# Mutations in a nanobody directed at a Mesotoga Nudix hydrolase domain

The target was a Nudix hydrolase domain-containing protein from Mesotoga, and the sequence used may represent only one domain of it. Its binding site comprised helical residues (I54, E55, H58, R59, F62, E63), strand residues (L68, K69, Y70) and loops (E48 to P52, P102, F104).

Target sequence: MKVEFYERCQIEDKKLMYAVVVSNYRGSWLFVRHKARTTWEIPGGRREYDEPIIETAHRELFEETGALKYVLTEVCDYSVTGDSPDYGRVYFAEIAELGQLPSFEIAARTLSTNLPDQMTYPDIQSQIFEKVLAIRERGHLF

Starting nanobody (VHH) sequence: EVQLVESGGGVVQPGGSLRLSCVASRISSLYWMTAWYRQTPGNQRDWLATIIGGDITLYADSVKGRFTVSRDNAKNTVYLQMNSLRPEDTALYYCRDRRDHYWGQGTLVTVSS

The predicted pose of the binder on its target:
């Protein structure tokens, strides 16, 4: 399964199905574990109803992490190649204030210096995480 | 049961102002998103504005600078302040809490000379 990256905001909003929010709190990276799973994920999720993708990013960030104050920056777009590509938008969240974990789909959250060992989507999300790190190190974002 | 009640609609002249209210009957939304939409007959609902946690606001380009969303946590109420109203703002206005899958009845805004 190949992940292809596009420049920031290159894909039309209406084509975007997912928002992925690579999140940092006090220098550590934030990952979440869904109630139905034993593995970790980057916060994010599927666009719902007729919301713009930026609202998906804010909604999923709050629902999955409990973040209360943060700066959200658009980083890049991505696709997962196959017969019918699904498009997503990658955001970076610099979290200033983290509240209680809301009572939705997430069982736990964790702070880590690196990707956790057991990721739900290891091929896709490792590439997304590394892309965000590379862009940040070049000084082009955040 | 979660129920959102929109109010504050009415008839106003172009250039006028209205403030809409969205009251949640049984849920504090301190940590939730509340969004405003509007709909004209035969069209999909258009997203207008969202408020998150009381501090973060988002606006559609069509209303940025004219509309302001705000929240009063003590009253469990979200407001949409609409200024410099135009005839094309005539619509049925809805609020929605993102935890809910329900739409309310809406409140009608008519902008006419």

Numbering runs sequentially along each chain, without an antibody scheme. All structures and outcomes were computed, and none was measured in the laboratory. Each candidate was built on and compared with the reference, the best design up to that point. Mutations always refer to the binder.

## I52E

I52, in CDR2, lay against target H58. The predicted effect of I52E was much weaker binding, and the starting design remained the reference. The complex could not be modelled with confidence, so no new contacts could be assigned. A carboxylate may have been poorly tolerated beside an already acidic site.

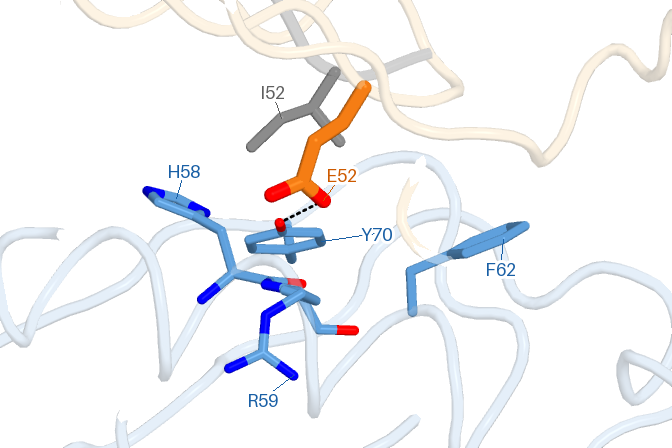
I52E with target H58, R59, F62 and Y70, showing the old side chain in gray, the new one in orange and target residues in blue. Dashes in these pictures mark polar contacts in a single prediction; the discussion ignores those that don't recur across predictions.

## Y31L

Y31, in CDR1, rested on target F62 and L68. Grafting Y31L onto the reference left its predicted grip about the same, and the mutation was not kept. Leucine made no consistent contact, suggesting that the tyrosine's packing contributed little at this stage.

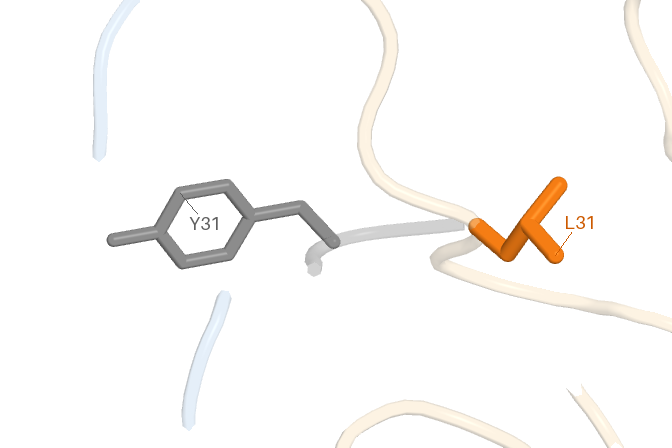
Y31L, with the old binder laid onto the new pose and no target residue close enough to be drawn.

## G53P

G53, in CDR2, had no stable contact with the target. Under the G53P variant, interaction was predicted to be favoured, and this candidate became the reference. Proline packed against target F62, probably supplying a nonpolar surface that glycine lacked, and perhaps also stiffening the loop.

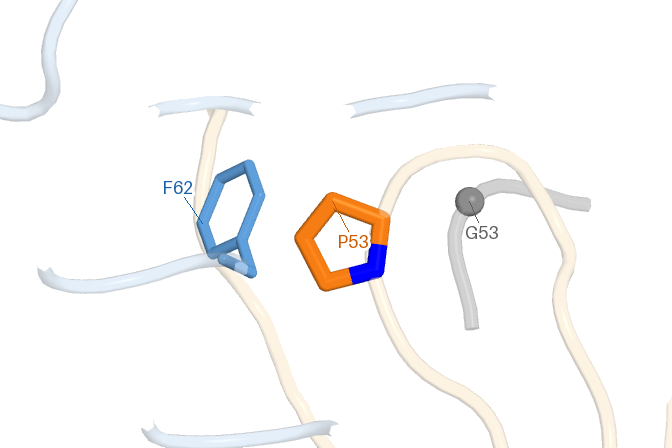
G53P with target F62.

## Y31N

In the new reference, Y31 packed against target F62 and F104. Y31N was computed to be unfavourable for binding and was discarded. Asparagine only grazed F62. Since leucine had been tolerated without steady contacts, lost packing was an incomplete explanation; a small polar group may have suited these aromatic surroundings less well.

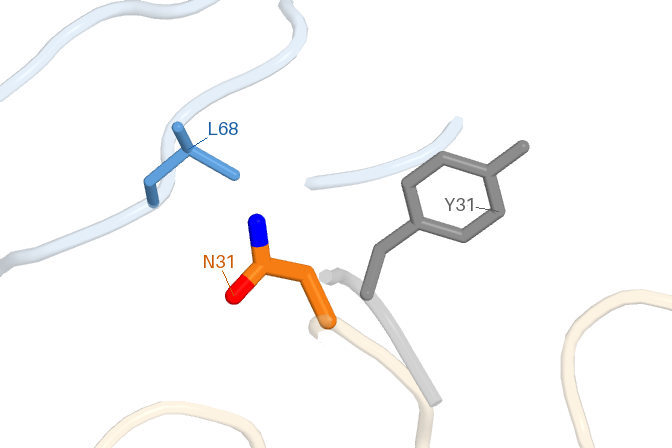
Y31N with target L68, the old binder laid onto the new pose.

## S29L

S29, in CDR1, made no lasting contact with the target. Introduced into the binder, S29L lowered the predicted affinity and was not retained. Leucine did not engage the target either, so the contacts offered no explanation.

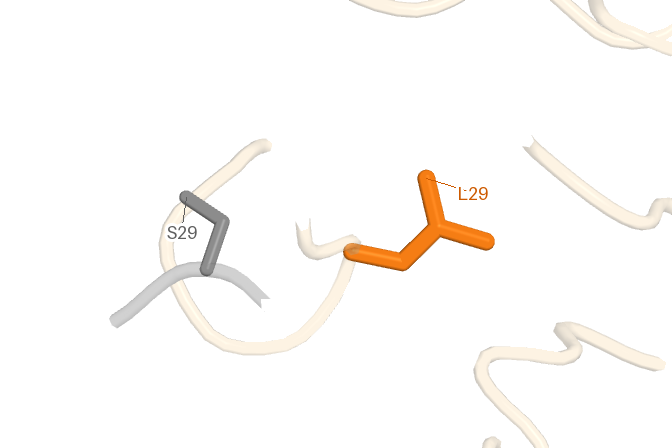
S29L, with the old binder laid onto the new pose and no target residue near enough to show.

## R98K

R98, in CDR3, packed against target E63 and F104 and formed a salt bridge with E63. The predicted effect of R98K was stronger binding, making this the new reference. Lysine instead formed salt bridges with target E48, D50, E51 and E55. Target D50 also gained a backbone hydrogen bond from binder Y37 and a salt bridge with binder R96. Since the charge was unchanged, the benefit probably came from its relocation into the acidic cluster.

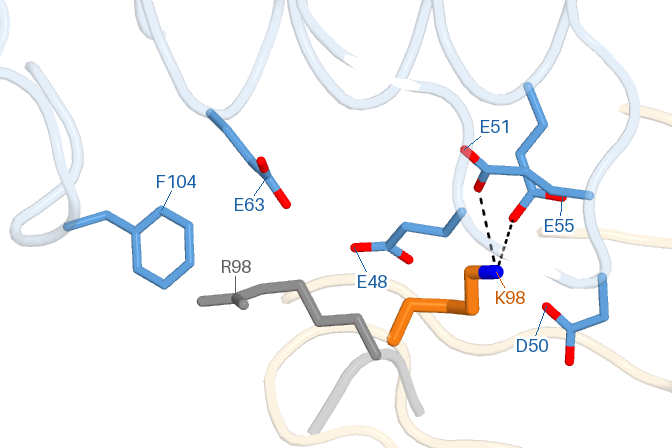
R98K with target E48, D50, E51, E55, E63 and F104.

## M33L

M33, in CDR1, lay against target R59. Grafting M33L onto the reference loosened its modelled grip, and methionine was kept. Leucine still touched R59 and added target F62, so the contacts did not account for the decline.

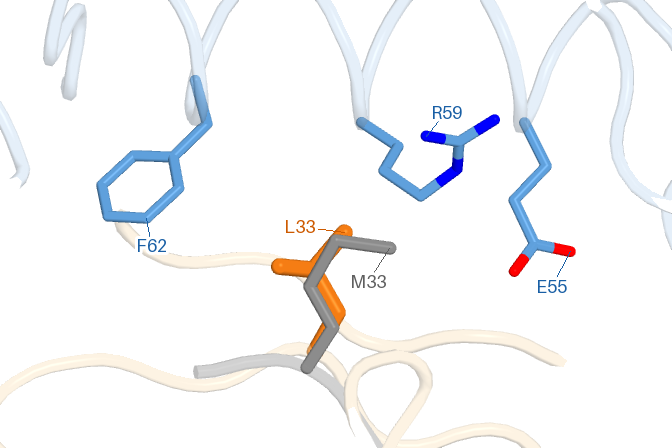
M33L with target E55, R59 and F62.

## D100N and H101K

In CDR3, D100 had no steady partner and H101 only brushed target E48. With D100N and H101K together, interaction was predicted to be favoured, and both were carried forward. N100 remained unengaged, whereas K101 formed a salt bridge with E48. Each mutation made the loop more positive, which plausibly suited the acidic surface, but their contributions were not separated.

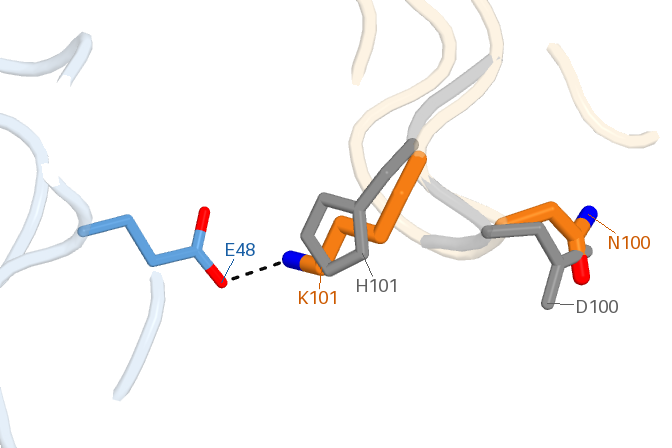
H101K and D100N with target E48.

## K101E

K101 entered this candidate paired with target E48. K101E was computed to be strongly unfavourable for binding and was rejected. Glutamate lost the salt bridge and barely reached target Y49. Binder W32 also lost contact with target P102, and binder R99 lost a hydrogen bond to the backbone of target S103. Repulsion from the acidic loop was the likely cause.

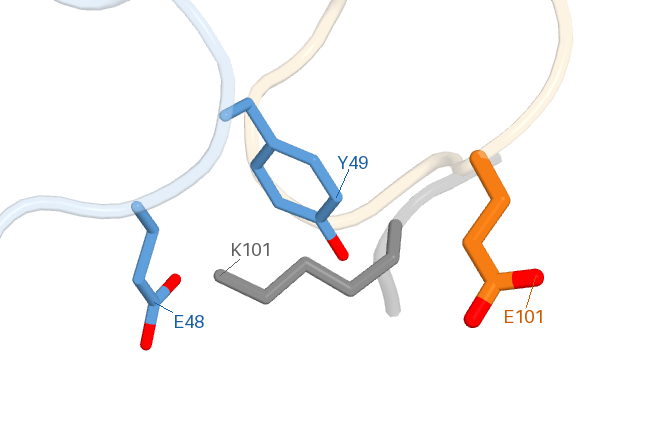
K101E with target E48 and Y49.

## I56Y and L58G

In CDR2, I56 touched target Y70, while L58 covered target E55 and H58. Introduced together, I56Y and L58G compromised the predicted affinity, and neither was kept. Y56 hydrogen-bonded to E55 and packed against E55 and H58, but G58 scarcely touched E55. Among other rearrangements, binder T50 lost its packing on E55 and binder K98 its salt bridge with that residue. The tyrosine may not have compensated for the missing leucine, although neither mutation was tested alone.

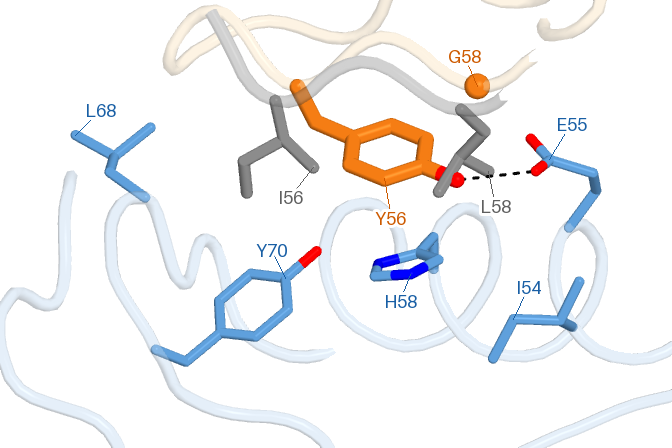
I56Y and L58G with target I54, E55, H58, L68 and Y70.

## I52T

I52 still lay against target H58. The predicted effect of I52T was stronger binding, and it joined the reference. Threonine preserved the H58 contact. Binder M33 now also reached H58, the backbone of binder G54 hydrogen-bonded to target K69, and binder K98 packed against target E55, although binder R99 lost its hydrogen bond to target S103. A smaller, uncharged side chain may have let CDR2 settle closer, suggesting that glutamate's charge or length, more than its polarity, had been the earlier problem.

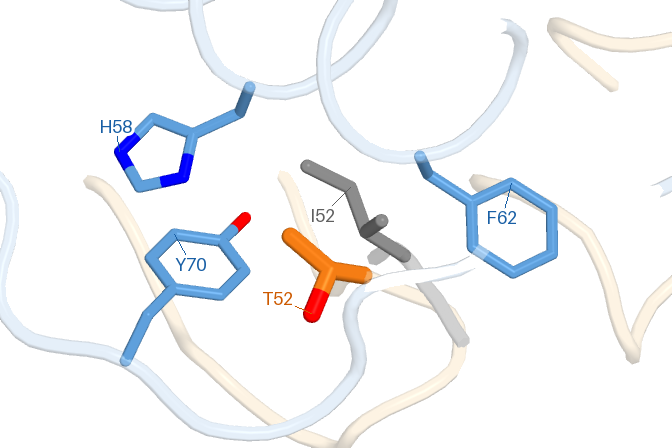
I52T with target H58, F62 and Y70.

## M33L

M33 now touched both H58 and R59 of the target. Grafting M33L onto this reference improved its modelled grip, and the mutation was adopted. Leucine kept both contacts and added target F62, while binder W32 gained a hydrogen bond to target E63 and binder K98 packed against R59. The same mutation had been unfavourable before D100N, H101K and I52T were present. Its value therefore appeared to depend on context, perhaps on whether position 33 could reach H58.

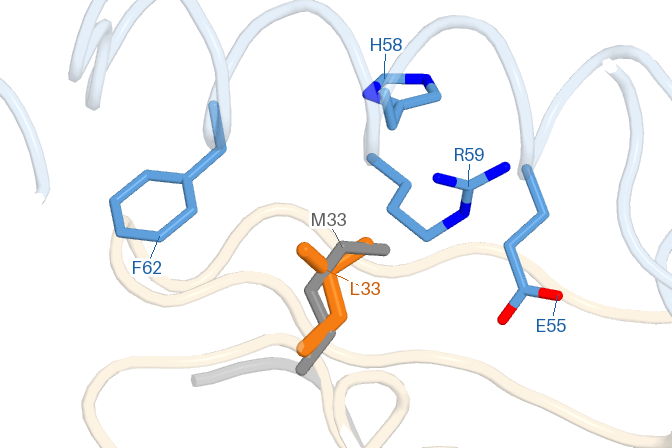
M33L with target E55, H58, R59 and F62.

## Y31M and I56F

Y31 by now only skimmed target F62, and I56 rested on target Y70. With Y31M and I56F combined, interaction was predicted to be disfavoured, and the reference stood. M31 remained marginal, F56 touched target H58 as well as Y70, and binder W47 gained a hydrogen bond to target E55. These contacts did not explain the loss, which could not be assigned to either mutation.

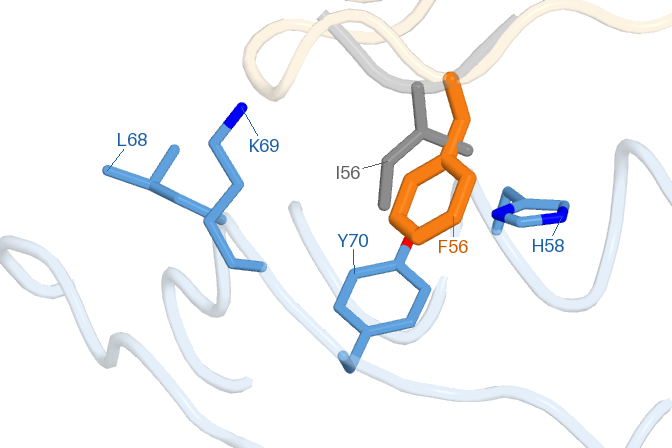
I56F with target H58, L68, K69 and Y70.

## W32Q and R99I

W32, in CDR1, packed against target F62, E63, P102 and F104 and hydrogen-bonded to E63; R99, in CDR3, had no steady contact. Together, W32Q and R99I were computed to be roughly neutral for binding and were not adopted. Q32 disengaged, while I99 packed against E63 and F104. Binder L33 traded target H58 and F62 for E55, and binder K98 gained a salt bridge with target E48. Isoleucine may have offset the loss of tryptophan by covering part of the same surface.

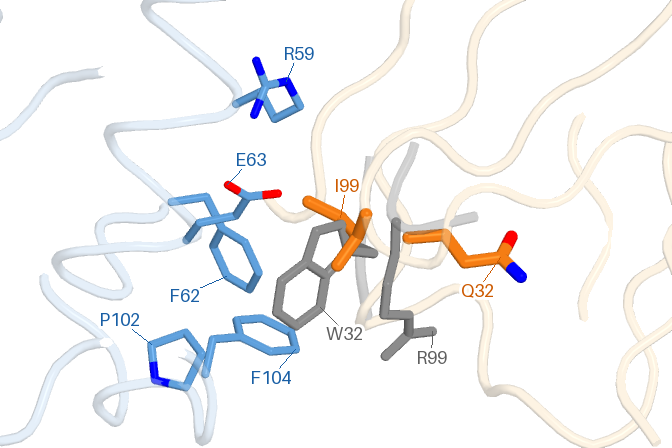
W32Q and R99I with target R59, F62, E63, P102 and F104.

## L33R and T50W

L33 packed against target H58, R59 and F62, while T50, in CDR2, touched and hydrogen-bonded to target E55. Introduced together, L33R and T50W severely compromised the predicted affinity and were discarded. R33 formed salt bridges with target E48 and E63 but lay near the like-charged R59. W50 covered E55, H58 and R59 without the hydrogen bond, and binder W32 lost its E63 hydrogen bond and its contact with target P102. Repulsion, crowding or both may have outweighed the new contacts.

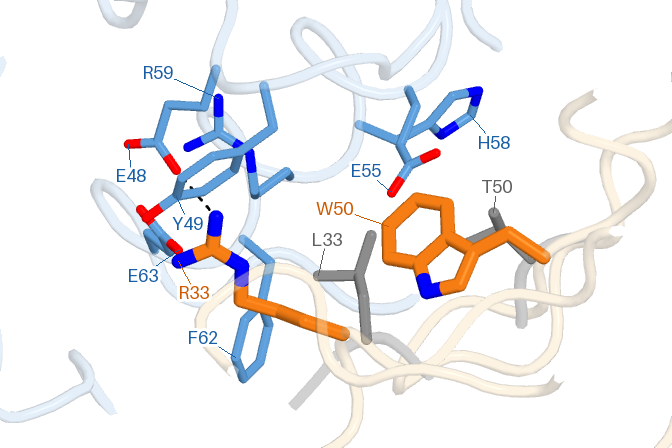
L33R and T50W with target E48, Y49, E55, H58, R59, F62 and E63.

## W32K

W32 spanned target F62, E63, P102 and F104, with its hydrogen bond to E63. The predicted effect of W32K was weaker binding, and tryptophan was retained. Lysine found no stable partner, and binder L33 lost target H58 and F62. Binder Y31 took up contacts with E63 and F104, but apparently could not replace the broad indole ring.

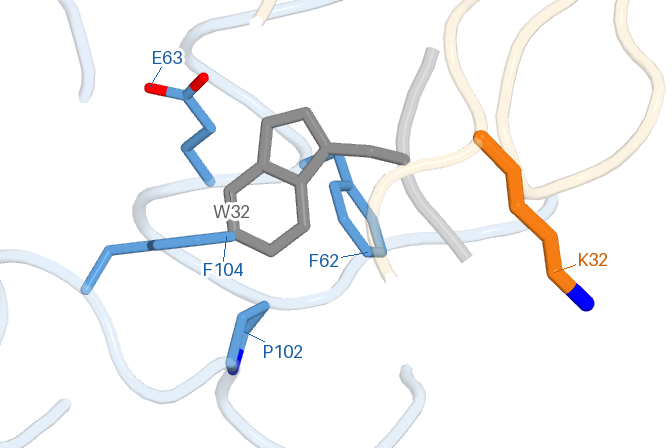
W32K with target F62, E63, P102 and F104.

## The resulting design

The best design carried M33L, I52T, G53P, R98K, D100N and H101K. It was predicted to bind far better than the starting nanobody, with a confidently modelled interface.

Final sequence: EVQLVESGGGVVQPGGSLRLSCVASRISSLYWLTAWYRQTPGNQRDWLATITPGDITLYADSVKGRFTVSRDNAKNTVYLQMNSLRPEDTALYYCRDKRNKYWGQGTLVTVSS

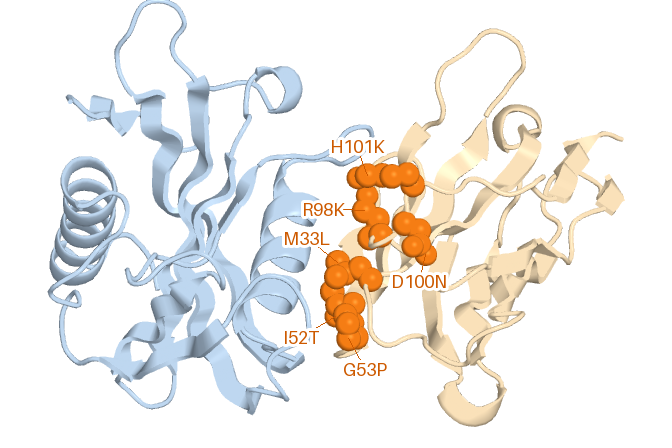
The final complex, with the target in pale blue, the binder in pale orange and side chains that differ from the start as orange spheres.

## What the predictions favoured

The predictions favoured positive charge from CDR3 facing the acidic patch, with binder K98 paired to target E51 and E55 and binder K101 to target E48. They also favoured nonpolar cover around target F62, supplied by binder W32, P53 and, in the later background, L33. Binder W32 extended this cover to target P102 and F104.

In CDR2, modest uncharged side chains were preferred: threonine at 52, T50 hydrogen-bonded to target E55, I56 against target Y70 and L58 against target E55 and H58. A backbone hydrogen bond from binder G54 to target K69, and framework contacts from Y37 and W47 to target D50 and P52, completed the interface.

The predictions argued most strongly against glutamate at binder positions 52 and 101, and against combining arginine at 33 with tryptophan at 50. They also disfavoured lysine at 32, asparagine at 31, leucine at 29 and both pairs that placed an aromatic residue at 56. Added positive charge appeared useful where it met the target's carboxylates without displacing nonpolar packing.